The target is a putative periplasmic protein from Gammaproteobacteria.

Target sequence: MSQRDMNQCAGIDYKKAESELFRVITEINKLYKDEEKFLVNLEKSQRNWEAQLELDLDLKFPRAGDPMYYGSIFPMCYSGYKTRLTLQRIAFLKEWLIGSREGEVCSGSIMNEYYIKNAKE

Starting minibinder sequence: MEAGEGFIAALATEDPSKIVSAYFALKKKYPDDDELADLGVDLYEELVTNGPDSPRFQRLLKRFKEVNAAQ

In silico complex, binder last:
Amino acid sequence: MSQRDMNQCAGIDYKKAESELFRVITEINKLYKDEEKFLVNLEKSQRNWEAQLELDLDLKFPRAGDPMYYGSIFPMCYSGYKTRLTLQRIAFLKEWLIGSREGEVCSGSIMNEYYIKNAKE
Amino acid sequence: MEAGEGFIAALATEDPSKIVSAYFALKKKYPDDDELADLGVDLYEELVTNGPDSPRFQRLLKRFKEVNAAQ
Repeated sequence: MSQRDMNQCAGIDYKKAESELFRVITEINKLYKDEEKFLVNLEKSQRNWEAQLELDLDLKFPRAGDPMYYGSIFPMCYSGYKTRLTLQRIAFLKEWLIGSREGEVCSGSIMNEYYIKNAKE
Repeated sequence: MEAGEGFIAALATEDPSKIVSAYFALKKKYPDDDELADLGVDLYEELVTNGPDSPRFQRLLKRFKEVNAAQ
């Protein structure tokens, strides 16, 4: 497998993660449609996360603007790092789709898991 | 700009941040329209996978416009 092939595979993996993040966000919007304040905060959280992702990429790869600096492996490395951070965001937001267990005392805005199950039916 | 038209415009940019922002505006305007929301998800997924010239993307876009116009 060539470096070009590995770079392309990494790009496809990022596109999948990006699409999954969008799907998770839309499912939360549907499930929590009556939670106006929560949804305003979700949007703000997402905008700030997107900004932080960009800053973290700049922190990790400060010479990303120079196509010759990091070599031919760079597209794979950049996409891989974006994917890793995006998967972390997905896992965090999925907490609102999984729901809280009965007796969970620190659930906050997360709906009870049985309520979520019944809302989907 | 109308929220559905804004989402269509955002899709044309192919910029994930703009598309996500336009989706929030769409849901804020039409919080109970699950069909419109599902079409929005399908549109983004098809855009990412096959691009804007995909026949399926164009069919989804036509349906999205029809549903949005019924608002």

All structures and binding outcomes described here are computational predictions, and none has been measured.

The first mutant, T49M, is predicted to bind better than the starting design. T49, in helix 3 of the binder, makes no steady contact with the target, whereas methionine rests against target K15. The longer, nonpolar side chain probably reaches the aliphatic stem of the lysine, which threonine is too short to engage. Although binder P16 loses its contact with target E18, the edit is kept, and this mutant becomes the parent sequence, the design on which further edits are made and against which they are judged.

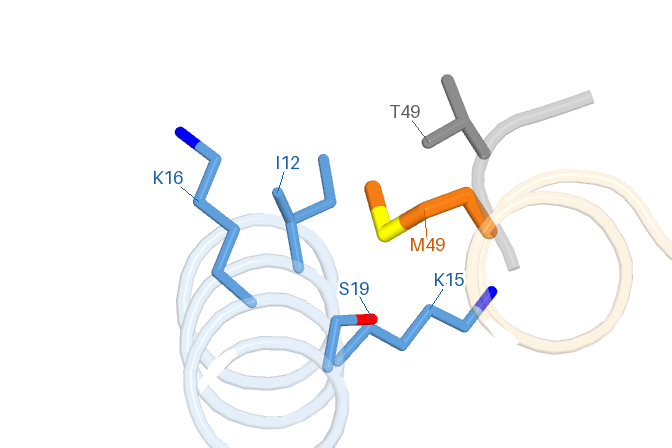
T49M beside target I12, K15, K16 and S19, with the old side chain in gray, the new one in orange and the target's residues in blue. Each close-up shows one of several predicted models, with close polar atoms joined by dashes; only those that persist from model to model count as bonds in the text.

Versus the parent sequence, Y44F is predicted to bind far worse. Binder Y44, also in helix 3, lies against target E18 and F22 and forms a hydrogen bond with E18. Phenylalanine keeps the ring but lacks the hydroxyl, and the mutant cannot be placed on the target with confidence. This suggests that the interface, as it stands in this parent, depends on the hydrogen bond. Y44 is retained.

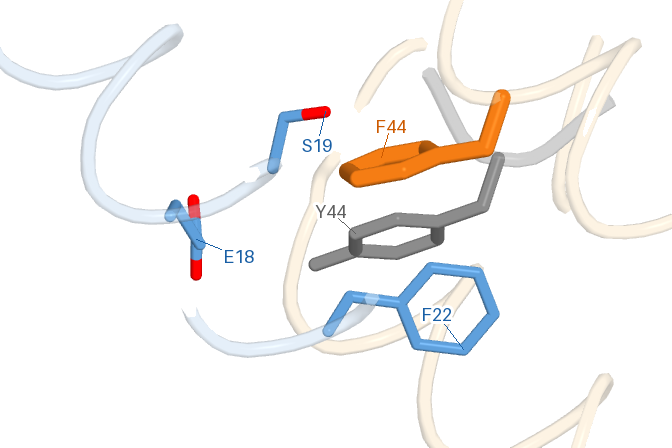
Y44F with target E18, S19 and F22.

For binding to the target, V48E is expected to be detrimental. The valine in binder helix 3 sits against target K15 and E18, and a glutamate in its place brings a negative charge close to that of E18. Binder P16 regains contact with E18, but binder Y44 loses its hydrogen bond to that residue and binder M49 comes away from target K15. Charge repulsion plausibly unsettles this end of the helix, and the edit is discarded.

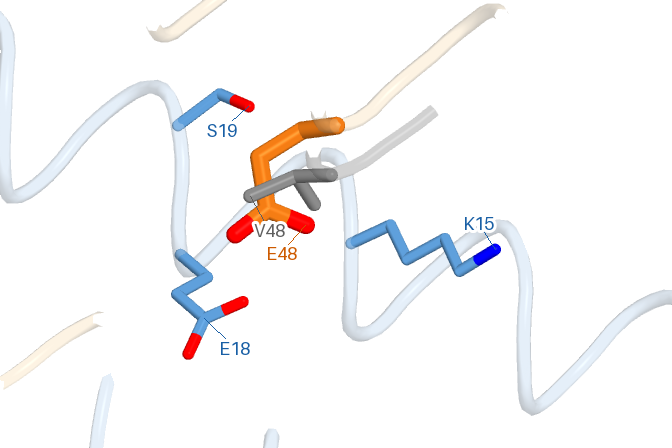
V48E with target K15, E18 and S19.

The prediction for E45A is that it greatly reduces binding. E45, in binder helix 3, forms a salt bridge with target R23. Alanine has neither the charge nor the reach to replace it, and no reliable bound arrangement emerges for the mutant. Either loss could be responsible, and the parent sequence keeps its glutamate.

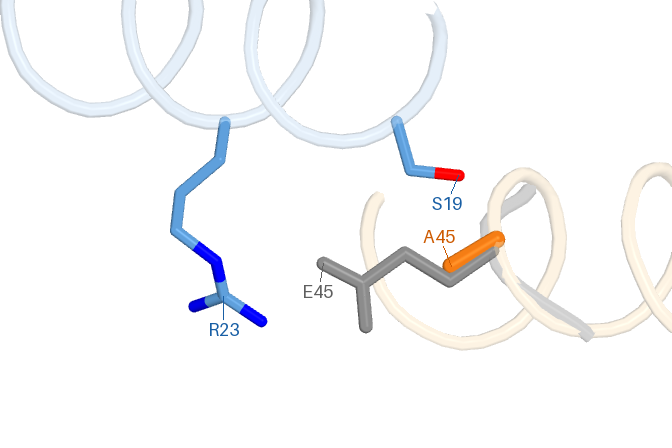
E45A, laid onto the parent's pose, with target S19 and R23.

Mutant Y44M is modelled as strongly affinity-lowering. Methionine is hydrophobic and flexible, but it cannot reproduce the flat ring that binder Y44 sets against target E18 and F22, nor donate a hydrogen bond to E18. The resulting complex is too uncertain for any new contacts to be read, and the edit is dropped.

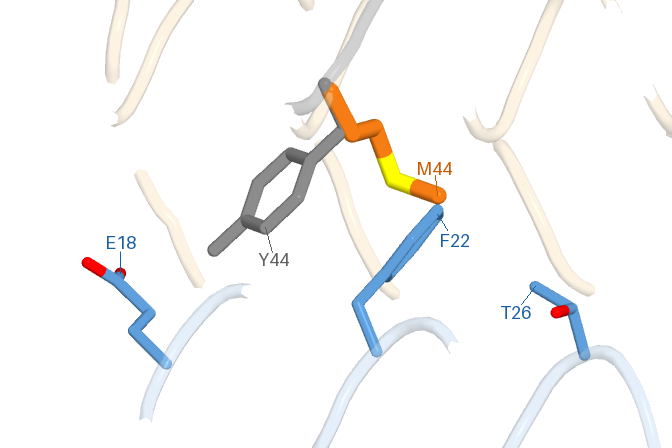
Y44M, laid onto the parent's pose, with target E18, F22 and T26.

Compared with the parent sequence, the Y44L mutant is judged far worse in predicted binding. Branched, aliphatic leucine likewise removes both ring and hydroxyl, and again the binder finds no well-defined position on the target. Taken with phenylalanine and methionine, it implies that hydrophobicity alone is insufficient at binder position 44 in this parent. The tyrosine stays.

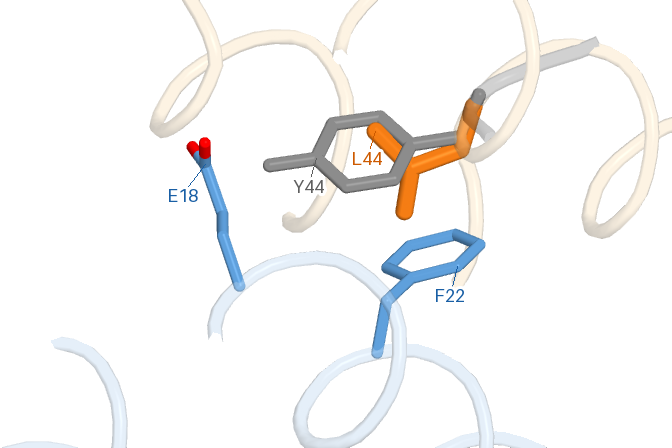
Y44L, laid onto the parent's pose, with target E18 and F22.

For D32L, the computed call is worse binding. D32 lies in a binder loop and forms a salt bridge with target K33. Leucine still touches that lysine, but only through nonpolar contact. Packing against the lysine's stem appears to be a poor exchange for pairing with its charge, and D32 is retained.

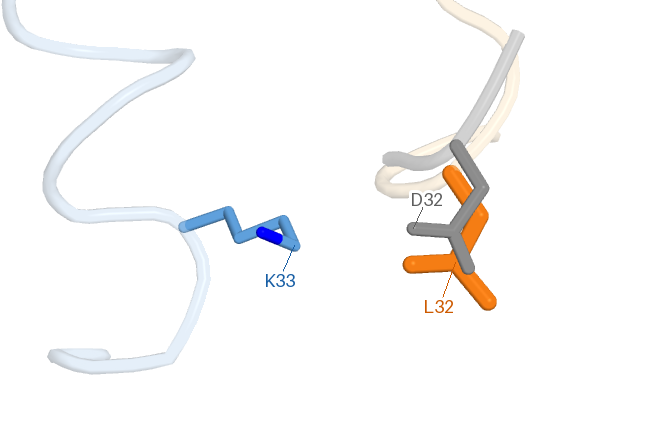
D32L with target K33.

Relative to the parent sequence, V41Y is expected to bind worse. V41, in binder helix 3, fits against target F22 and T26. Tyrosine keeps these contacts and extends to target R23, while binder P16 again touches target E18. However, the salt bridge between binder E45 and target R23 disappears. The bulky ring may crowd the arginine away from its partner, at a cost that the added packing does not repay. The edit is not kept.

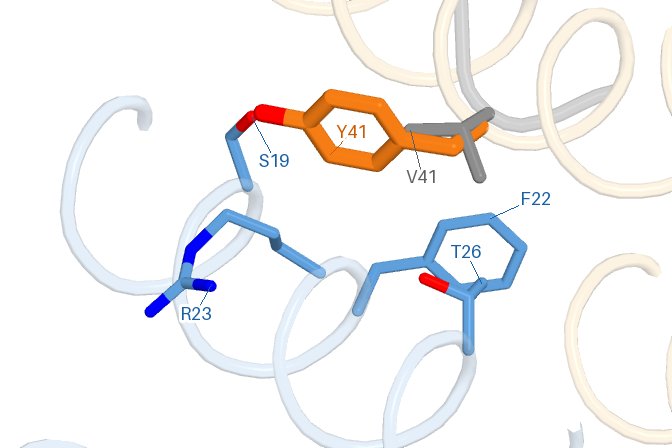
V41Y with target S19, F22, R23 and T26.

For modelled binding, V48K is detrimental. Lysine preserves the valine's packing against target K15 and E18 and adds a salt bridge to E18, and binder P16 also gains contact with E18. These contacts do not explain the result. Since both an acidic and a basic replacement fare worse, binder position 48 may simply suit a compact, uncharged side chain, and the valine remains.

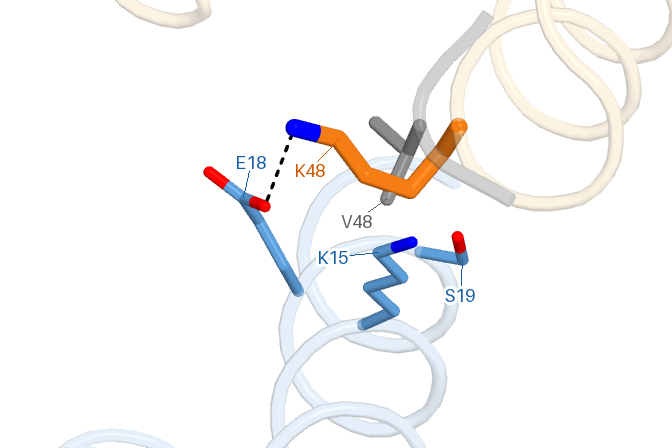
V48K with target K15, E18 and S19.

F24N is predicted to reduce binding sharply. From binder helix 2, F24 settles against target I25, N29, L42 and E43, a patch that offers the ring nonpolar partners in the isoleucine and leucine. With the smaller, polar asparagine, no dependable binding mode is found. The ring therefore seems to act as a hydrophobic anchor, and it is retained.

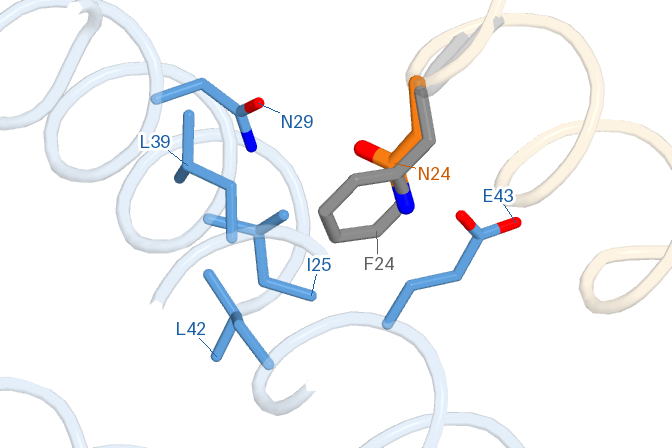
F24N, laid onto the parent's pose, with target I25, N29, L39, L42 and E43.

Mutant V20I is computed to be roughly affinity-preserving. At this position in binder helix 2, valine and isoleucine both lean on target F22, and the only contact gained is between binder P16 and target E18. The extra carbon is apparently accommodated without contributing much, so the parent sequence, still carrying T49M alone, is unchanged.

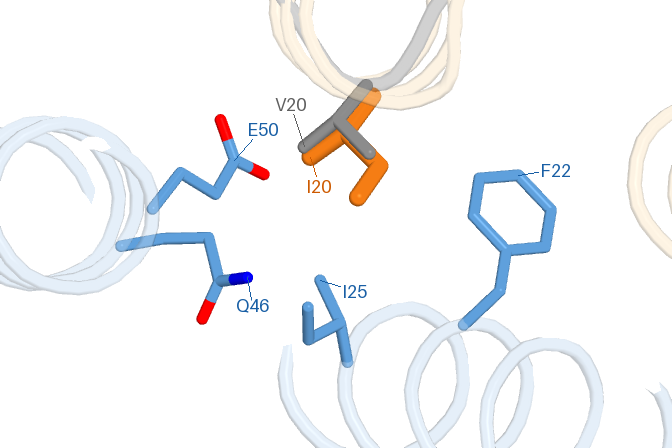
V20I with target F22, I25, Q46 and E50.

Set against the parent sequence, the K27A mutant is judged better in predicted binding. K27, in binder helix 2, lies along target N29 and K30, whereas alanine touches only N29. New contacts appear elsewhere: binder F7 with target F22, binder P31 with target K33, and binder V41 with target R23. Removing a long, positively charged side chain from beside target K30 may relieve both crowding and repulsion, letting the binder settle more closely. K27A joins T49M in the parent sequence.

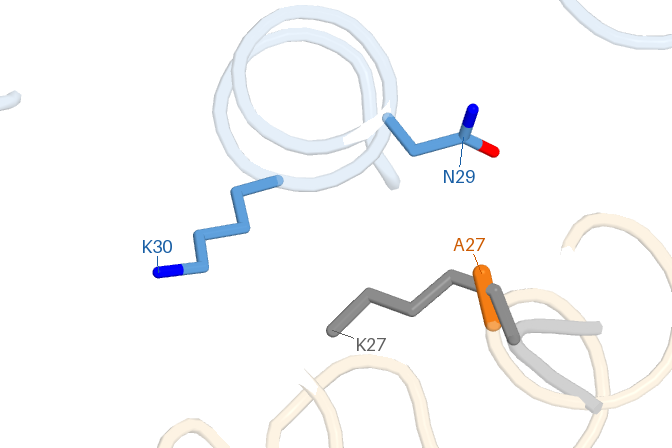
K27A with target N29 and K30.

For Y23N, the predicted call is far better binding. Y23, in binder helix 2, spreads across target F22, T26 and N29. Asparagine stays in contact with F22, gives up N29 and forms a hydrogen bond with T26. The neighbouring binder F24 now also reaches target Q46, although binder D38 comes near the like-charged target E27. A reasonable interpretation is that the small amide suits the threonine's hydroxyl and leaves room for binder F24 to seat more fully, outweighing any repulsion. Y23N is carried forward with T49M and K27A.

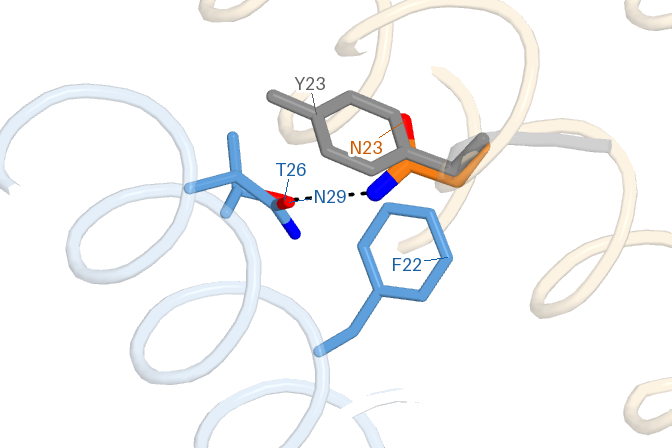
Y23N with target F22, T26 and N29.

Versus this new parent sequence, P31D is modelled to bind worse. Proline in the binder loop rests against target K33, while the aspartate mutant makes a backbone hydrogen bond to it, with no salt bridge despite the complementary charge. Proline's packing and its restraint on the loop may be worth more than that bond. P31 is kept.

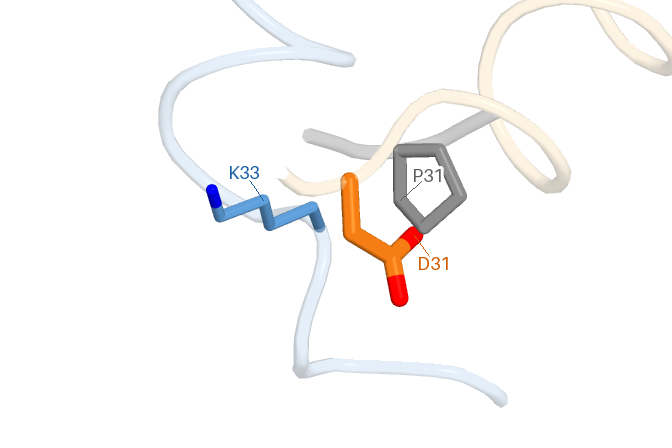
P31D with target K33.

For binding to the target, Y44F, now made in the parent that includes K27A and Y23N, is predicted to be about neutral. The hydrogen bond to target E18 is lost, but the ring still lies against target E18, S19 and F22. Binder P16 gains contact with E18 as binder V48 loses it. The same edit was severely damaging earlier, so the two helix 2 edits seem to have made the interface secure enough to spare the hydroxyl, although their separate contributions cannot be resolved. With no gain from the change, Y44 remains.

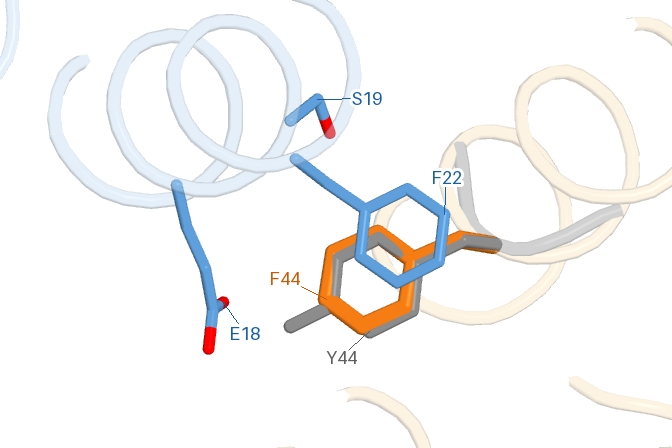
Y44F with target E18, S19 and F22.

S21E is expected to do little to binding. S21, in binder helix 2, forms a hydrogen bond with target R47, and glutamate converts this into a salt bridge. The attraction may be offset by the cost of desolvating and ordering a longer, charged side chain. The edit is not adopted.

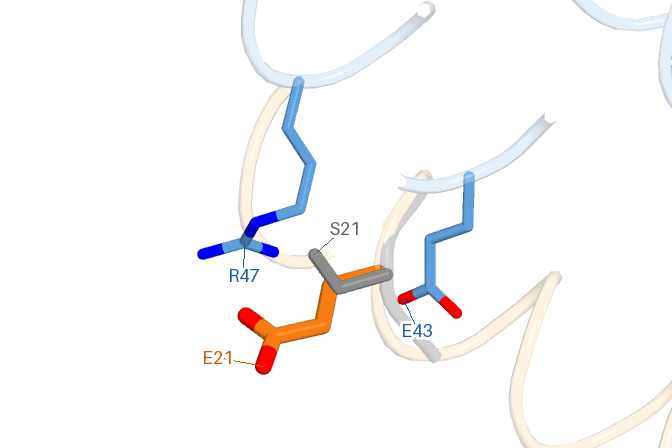
S21E with target E43 and R47.

The best design of the series carries Y23N, K27A and T49M. It is predicted to bind far better than the starting design, and its interface is modelled with confidence.

Final sequence: MEAGEGFIAALATEDPSKIVSANFALAKKYPDDDELADLGVDLYEELVMNGPDSPRFQRLLKRFKEVNAAQ

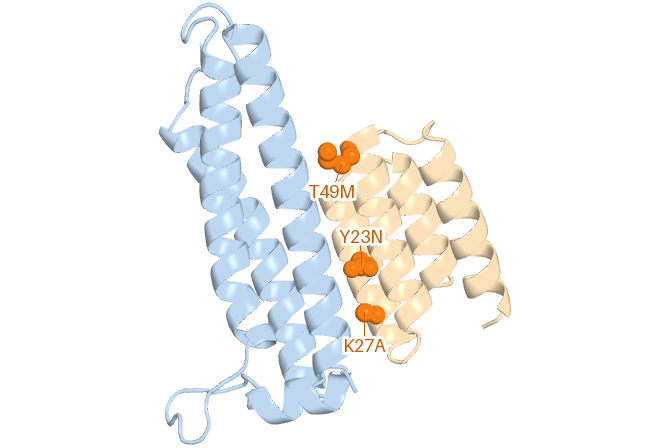
The whole final complex, with the target in pale blue, the binder in pale orange and the side chains that differ from the start as orange spheres.

Taken together, the predictions favor a binder that surrounds target F22 with nonpolar side chains, here F7, I19, V20, V41 and the ring of Y44, and that sets a large hydrophobic residue, F24, against target I25 and L42. Binder position 44 is best served by tyrosine. Phenylalanine matches it only in the improved interface, and methionine and leucine, tried only in an earlier parent, fare far worse. Further along helix 3, a compact valine at 48 and a longer methionine at 49 suit the surface around target K15. In helix 2, small residues are preferred opposite target T26 and N29, with a hydrogen-bonding asparagine at 23 and alanine at 27. Binder position 20 accepts valine or isoleucine, and 21 accepts serine or glutamate.

Around this core, the predictions favor acidic residues facing the target's basic ones. Binder D32 pairs with target K33, beside a proline worth keeping at binder position 31, and binder D38 pairs with target K30, though no mutant tests it. Glutamate is also preferred to alanine at binder position 45, although in the final model it rests against target S19 and no longer bridges to R23. The features to avoid on the binder are a charge at 48, a bulky ring at 23 or 41, lysine at 27, a small polar residue at 24, and loss of the acidic side chain at 32 or 45.